Designing a minibinder against a Fusobacteriaceae IclR family protein

The most distinctive residue of this site is a target tyrosine that sits in a loop just ahead of a strand, offering a binder both a ring to lean on and a backbone to pair with. The target is an IclR family transcriptional regulator domain-containing protein from Fusobacteriaceae, possibly just one domain of it.

Target sequence: MKALYIYLEELSLKFKETFKVSVFDKNKIRVIASVESNDYYKITVPENAIFPLHAGAASKILICQLTEKKLNSLLPETLPKYTENTITSRDILKKELFKVNIKKIAFDNMEHSNTISAVAIPIYDKNNKIIAALSCPFFSNNTNESHINEIIIAMKDISEKISTTLINMSF

Starting binder, 83 residues: MTKKEKEIKKFVNENLTQFTPEQRKAILKLALELAKKGLAEFKIRKDKKGREYKALMLELRPDPEEGPIKIYFQSKIYLEELN

Predicted structure:
């Protein structure tokens, strides 16, 4: 656990953003670690927070490889709307998840909250199975494409260390 | 505009100068929306060196079953600098 926070803090200090790790646990998206920015703005996401399956970058990463049967069992055909950008159709969500599974990068474009966007990548075990999502929520009006691209690269660069740490934990 | 809303506008314009004018406009719009719902508050926080600063805290809870997400916008000026 301490090593996980060290890696998240390293990212947070470098980019001045919040970073979190989420898992798919008991059919829910659970945040298991979060480190907030130590700078002029902070997004605080509580540990053990539950996120909706269909609205969130980490959520899309964690469910993108679920079977259609499993998705149908977890999600109603019409999904709760949080913003004008929320995906409210299960069928449309399945198309988004297909793209996420190809790109191995997920975005939340103000789909959960009007002013917060996010980017997420998968964390793999040694059998290339997705075991977690590493994600960065950010204030949509305070970032640019270059900053987000650098965050993605840095998250990928540290992902193997996070994977090793998570594998050594009892999940 | 309410007394609190005037206070928020003054804070955003005077204490968040690390943001561009466009960014402050977006922050103010969000803060005023949330203030109408009782979801905007001023807080005193400390940095790692124990220095105190005023922050505007905005609470987001799109689903009542979720824990709140909070955004803190930190004043550029520490409280010790205001004497």
């Amino acid at each position: 656990m301490k090593a996980l926070y060290i890696y998240l803090e390293e990212l947070s200090l470098k980019f001045k953003e919040t970073f979190k790790v989420s898992v798919f646990d008991k059919n829910k998206i659970r945040v298991i670690a979060s480190v907030e920015s130590n700078d002029y703005y902070k997004i605080t996401v509580p540990e053990n927070a539950i996120f909706p399956l269909h609205a969130g970058a980490a959520s899309k990463i964690l469910i993108c490889q679920l079977t259609e049967k499993k998705l149908n069992s977890l999600l109603p055909e019409t999904l709760p709307k949080y913003t004008e950008n929320t995906i409210t159709s299960r069928d449309i969500l399945k198309k988004e998840l297909f793209k996420v599974n190809i790109k191995k990068i997920a975005f939340d474009n103000m789909e959960h909250s009007n002013t917060i966007s996010a980017v997420a990548i998968p964390i793999y075990d040694k059998n290339n199975k997705i075991i977690a999502a590493l994600s960065c929520p950010f204030f949509s009006n305070n970032t640019n494409e270059s900053h987000i691209n650098e965050i993605i690269i840095a998250m990928k660069d540290i992902s193997e260390k996070i994977s090793t740490t998570l594998i050594n934990m009892s999940f | 505009m309410t007394k609190k809303e005037k206070e928020i506008k003054k804070f955003v314009n005077e204490n968040l100068t690390q943001f561009t004018p466009e960014q402050r406009k977006a922050i103010l719009k969000l803060a005023l929306e949330l203030a109408k719902k009782g979801l905007a508050e001023f807080k005193i926080r400390k940095d790692k060196k124990g220095r105190e600063y005023k922050a505007l805290m905005l609470e987001l809870r799109p689903d009542p079953e979720e824990g709140p997400i909070k955004i803190y916008f930190q004043s550029k000026i520490y409280l010790e600098e205001l004497n």

All structures and outcomes here are computed rather than measured, with each effect judged by comparing predicted interfaces.

That tyrosine is Y40. At the start, the binder's third strand pairs with the backbone of target Y40, K42 and T44, while its second helix rests against target T115, F139 and N141. Each design is made from the best one so far, called the template.

The first design swaps I to S at position 69, in the third strand, and scores about level with the template. Isoleucine lies against target F51, whereas serine hydrogen bonds to target T44, and the preceding binder loop rearranges its contacts. Polar gains may offset the lost packing. The swap is not kept.

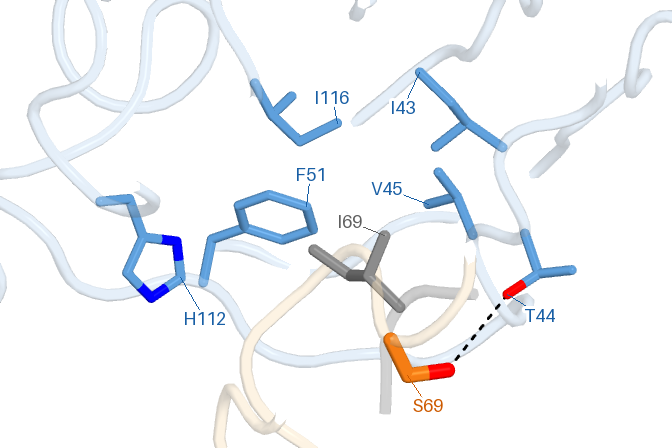
I to S at position 69 near target T44 and F51, with the old side chain gray, the new one orange and target residues blue. Throughout, dashed lines are the polar contacts of just the one model drawn; the discussion ignores those that don't recur across predictions.

Combining K to I at position 48 with I to F at position 71 scores below the template. Binder K48, in a loop, forms a salt bridge with target E9, and binder I71, in the third strand, nestles against target I43 and I116. The variant cannot be placed reliably, so its contacts offer no explanation, and neither swap can be singled out. Both are dropped.

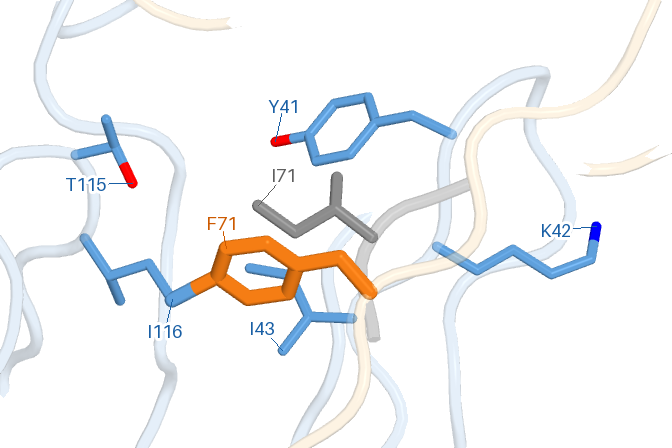
I to F at position 71, with target Y41, I43 and I116.

With K to Y at position 70, the binder is predicted to bind more tightly. This strand position keeps its backbone hydrogen bond to target T44, and the new ring also lies against target P46. Aromatic rings pair well with proline, which plausibly explains the gain. Nearby, binder Y72 shifts its packing from target K42 to T44, and binder Q74 gains a hydrogen bond to target K42. This becomes the template.

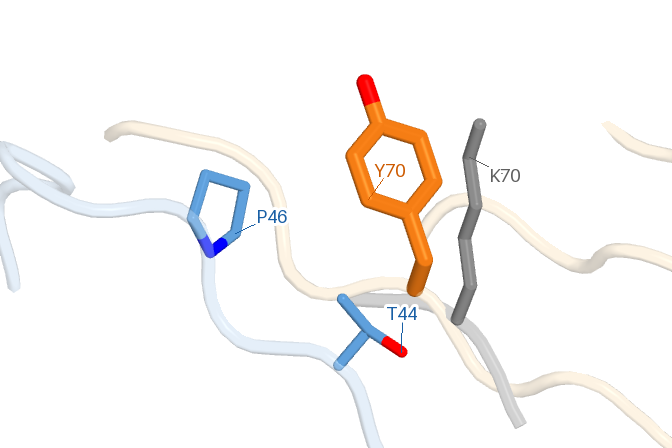
K to Y at position 70, with target T44 and P46.

Swapping F to Y at position 19 weakens predicted binding. Either ring at this loop position touches target Y41 and F139, so the contacts don't explain the drop. Perhaps the added hydroxyl is costly to bury among aromatic neighbours. The template keeps F19.

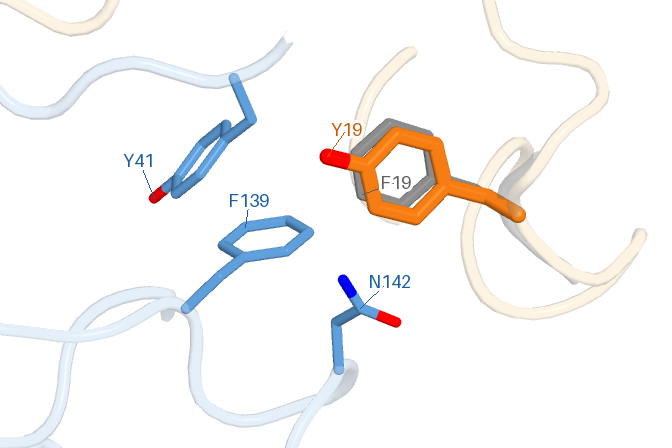
F to Y at position 19, with target Y41, F139 and N142.

The next design pairs L to F at position 30 with I to L at position 71, and its score is essentially unchanged. On the second helix, phenylalanine meets target T115 as leucine does. In the strand, L71 only grazes the target, where isoleucine sits against target I116. The swaps could each be neutral or could cancel out, and neither is carried forward.

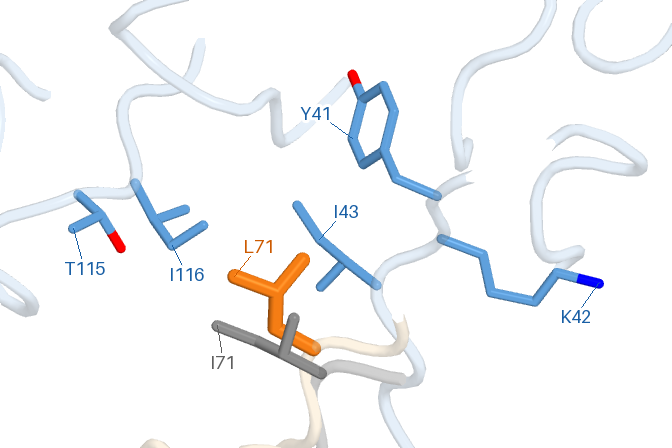
I to L at position 71, with target Y41, I43, T115 and I116.

A swap of E to F at position 66 scores above the template. The loop glutamate touches target P52 and hydrogen bonds to target H112. Phenylalanine gives up that bond but spreads across target I50, F51 and P52, suggesting that this patch rewards nonpolar cover. Elsewhere, binder P68 and Y72 gain packing against target P46 and K42 respectively, while the second helix loses contacts with target F139 and N141. F66 joins the template.

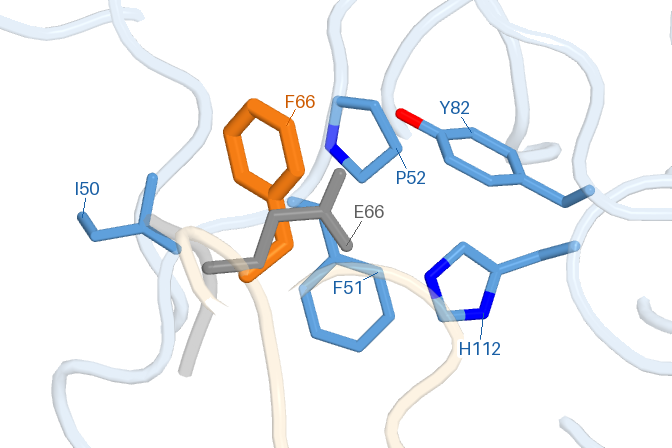
E to F at position 66, with target I50, F51, P52 and H112.

Changing Q to H at position 18 leaves predicted binding about where it was. Both side chains lean on target Y40 from a binder loop, so histidine seems to do much the same job here. The template keeps glutamine.

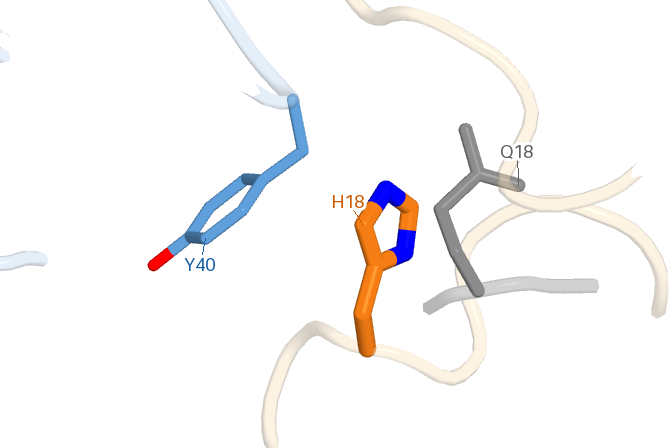
Q to H at position 18, beside target Y40.

Together, F to V at position 19 and I to E at position 71 score far below the template. Binder F19 rests on target Y40 and Y41, but the smaller valine makes no lasting contact. Binder I71 meets target I116 and F139, while glutamate merely brushes target Y41 and K42. The binder shifts, and its G67 loses a backbone hydrogen bond to target I50. Removing a ring and putting a charge at a hydrophobic patch could both hurt, though their shares can't be separated. Both swaps are discarded.

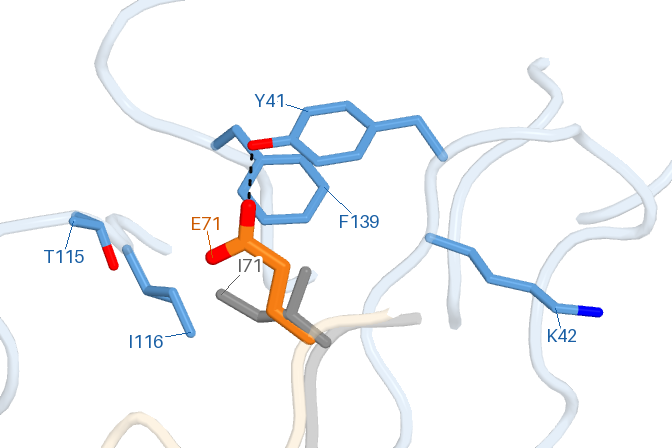
I to E at position 71, with target Y41, K42, I116 and F139.

The design with A to E at position 26 and L to Q at position 30 is predicted to bind more tightly. In the template's second helix, A26 has no stable contact and L30 hardly reaches target T115. Both new side chains settle against T115, with Q30 hydrogen bonding to it and E26 to target N141. Long polar side chains appear to suit this polar edge of the site, although the credit belongs to the pair. Both enter the template.

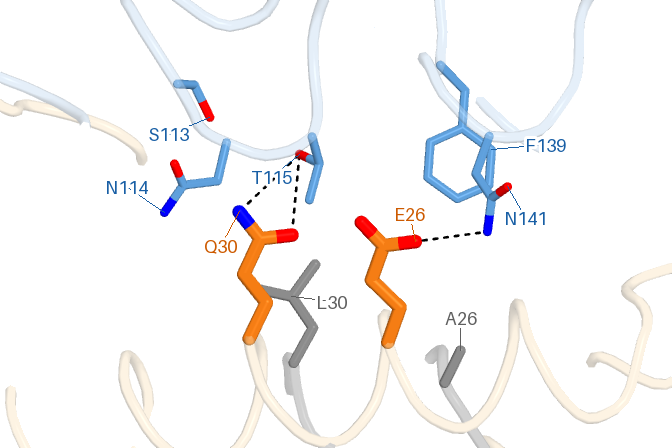
A to E at position 26 and L to Q at position 30, with target T115, F139 and N141.

Pairing Q to H at position 18 with I to V at position 77 scores below this template. Histidine keeps the contact with target Y40, and neither residue at loop position 77 steadily touches the target. Binder I71 loses its packing against target Y41, so the cost may be indirect. The template stands.

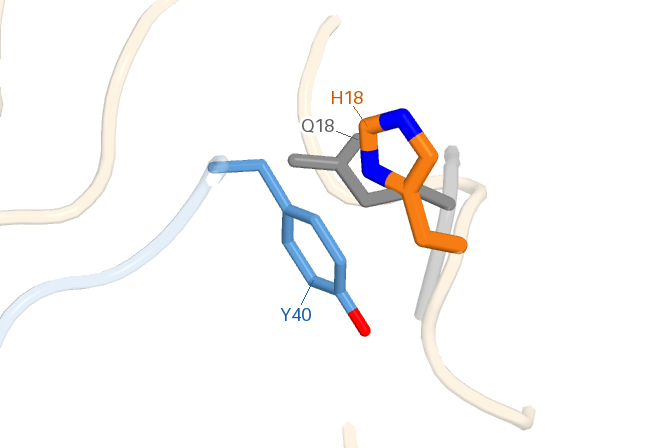
Q to H at position 18, shown with target Y40.

When Q to H at position 18 comes with A to V at position 40, the binder is predicted to bind more weakly. Position 18 still leans on the target's tyrosine, and binder position 40, in the first strand, has no steady target contact either way. However, binder Q23 and E26 lose their hydrogen bonds to target N142 and N141, and binder R45 comes close to the similarly charged target K42. Those changes could account for the drop, and neither swap is kept.

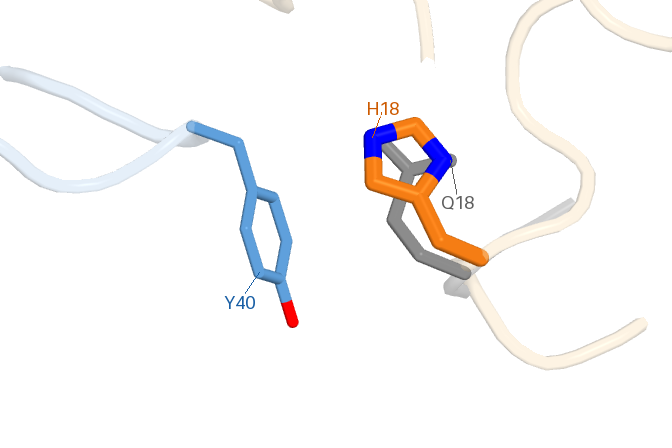
Q to H at position 18 near target Y40, with the old binder overlaid on the new pose.

Swapping Q to E at position 18 along with Y to R at position 72 makes predicted binding much weaker. Glutamate lets go of target Y40. In the third strand, arginine retains the backbone bond and packing with target K42 and adds a salt bridge to target E36, but it loses the tyrosine's contact with target T44 and puts a positive charge beside K42. The helix bonds to target N141 and N142 and the salt bridge to target E9 also disappear. The new charge pair apparently cannot repay these combined losses, and both swaps are dropped.

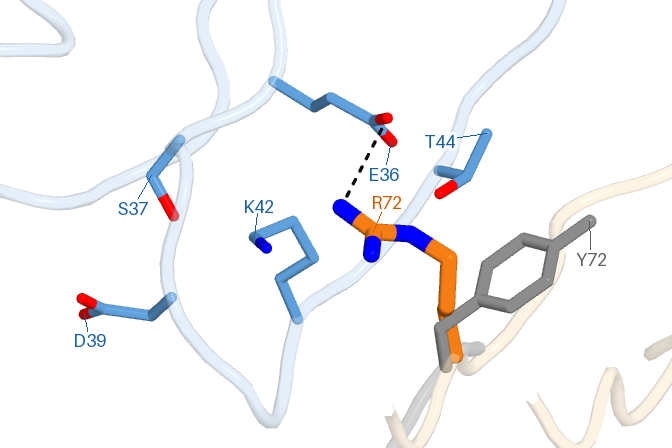
Y to R at position 72, with target E36, K42 and T44.

A design carrying Q to H at position 18 and E to D at position 80 scores below the template. The contact with target Y40 persists, and neither acid at loop position 80 holds on to the target. Binder E26 loses its hydrogen bond to target N141, which may matter, but it is unclear which swap causes that. Neither is adopted.

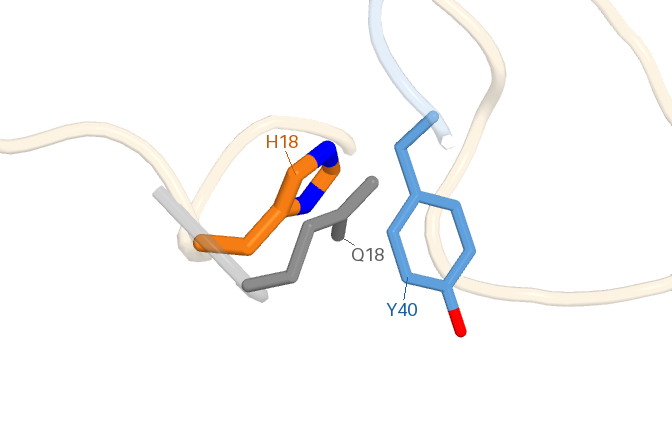
Q to H at position 18, next to target Y40.

On its own, I to V at position 77 is predicted to bind more weakly. Neither side chain has a steady target contact, yet binder Q23 and Q74 lose hydrogen bonds to target N142 and K42, binder I71 trades target Y41 for F139, and binder R45 approaches target K42. Isoleucine may help support the binder's shape, and it stays. This swap could also be enough to explain the earlier drop when it was paired with H18.

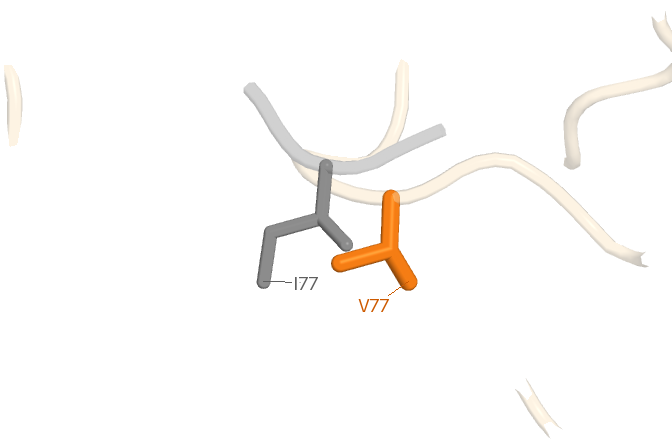
I to V at position 77, with no target residue near enough to draw.

Changing K to Q at position 48 scores below the template. Neutral glutamine cannot replace the lysine's salt bridge with target E9 and finds no other lasting partner. Binder Q23 also loses its bond to target N142. The positive charge seems useful here, so K48 stays.

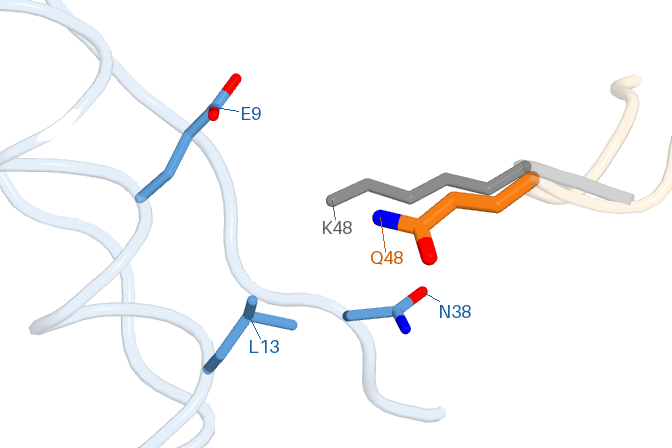
K to Q at position 48, with target E9, L13 and N38.

The best design overall carries K to Y at position 70, E to F at position 66, A to E at position 26 and L to Q at position 30. It scores far above the start, and its interface is predicted with confidence.

Final binder: MTKKEKEIKKFVNENLTQFTPEQRKEILKQALELAKKGLAEFKIRKDKKGREYKALMLELRPDPEFGPIYIYFQSKIYLEELN

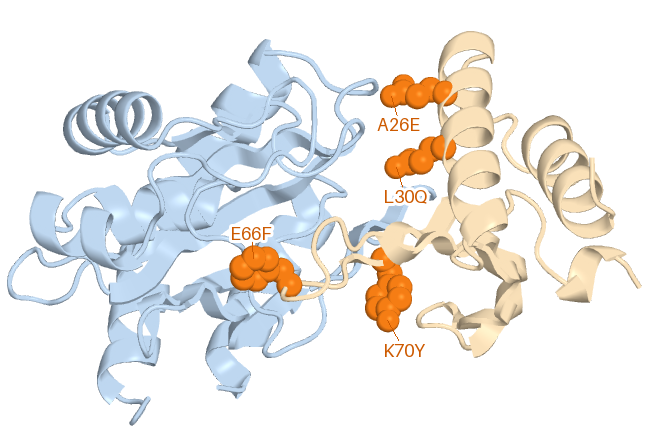
The whole final complex, with the target pale blue, the binder pale orange and side chains that differ from the start as orange spheres.

For this target, the predictions favor a binder strand whose positions 70, 72 and 74 pair with the backbone of target T44, K42 and Y40. Around it they favor aromatic side chains: binder F66 over target I50, F51 and P52, Y70 against target P46, Y72 across target K42 and T44, and F19 among target Y40, Y41 and F139. Binder I71 supplies aliphatic packing against target Y41 and I116. At the edges, the preference turns polar, with binder E26 and Q30 together reaching target N141 and T115, and binder K48 opposite target E9.

The predictions argue against adding a hydroxyl at binder position 19, removing the charge at 48, or shortening I77, even though it has no steady target contact. On the less direct evidence of paired swaps, they also disfavor a small residue at 19, an acid or a bulky ring at 71, and arginine at 72 combined with glutamate at 18.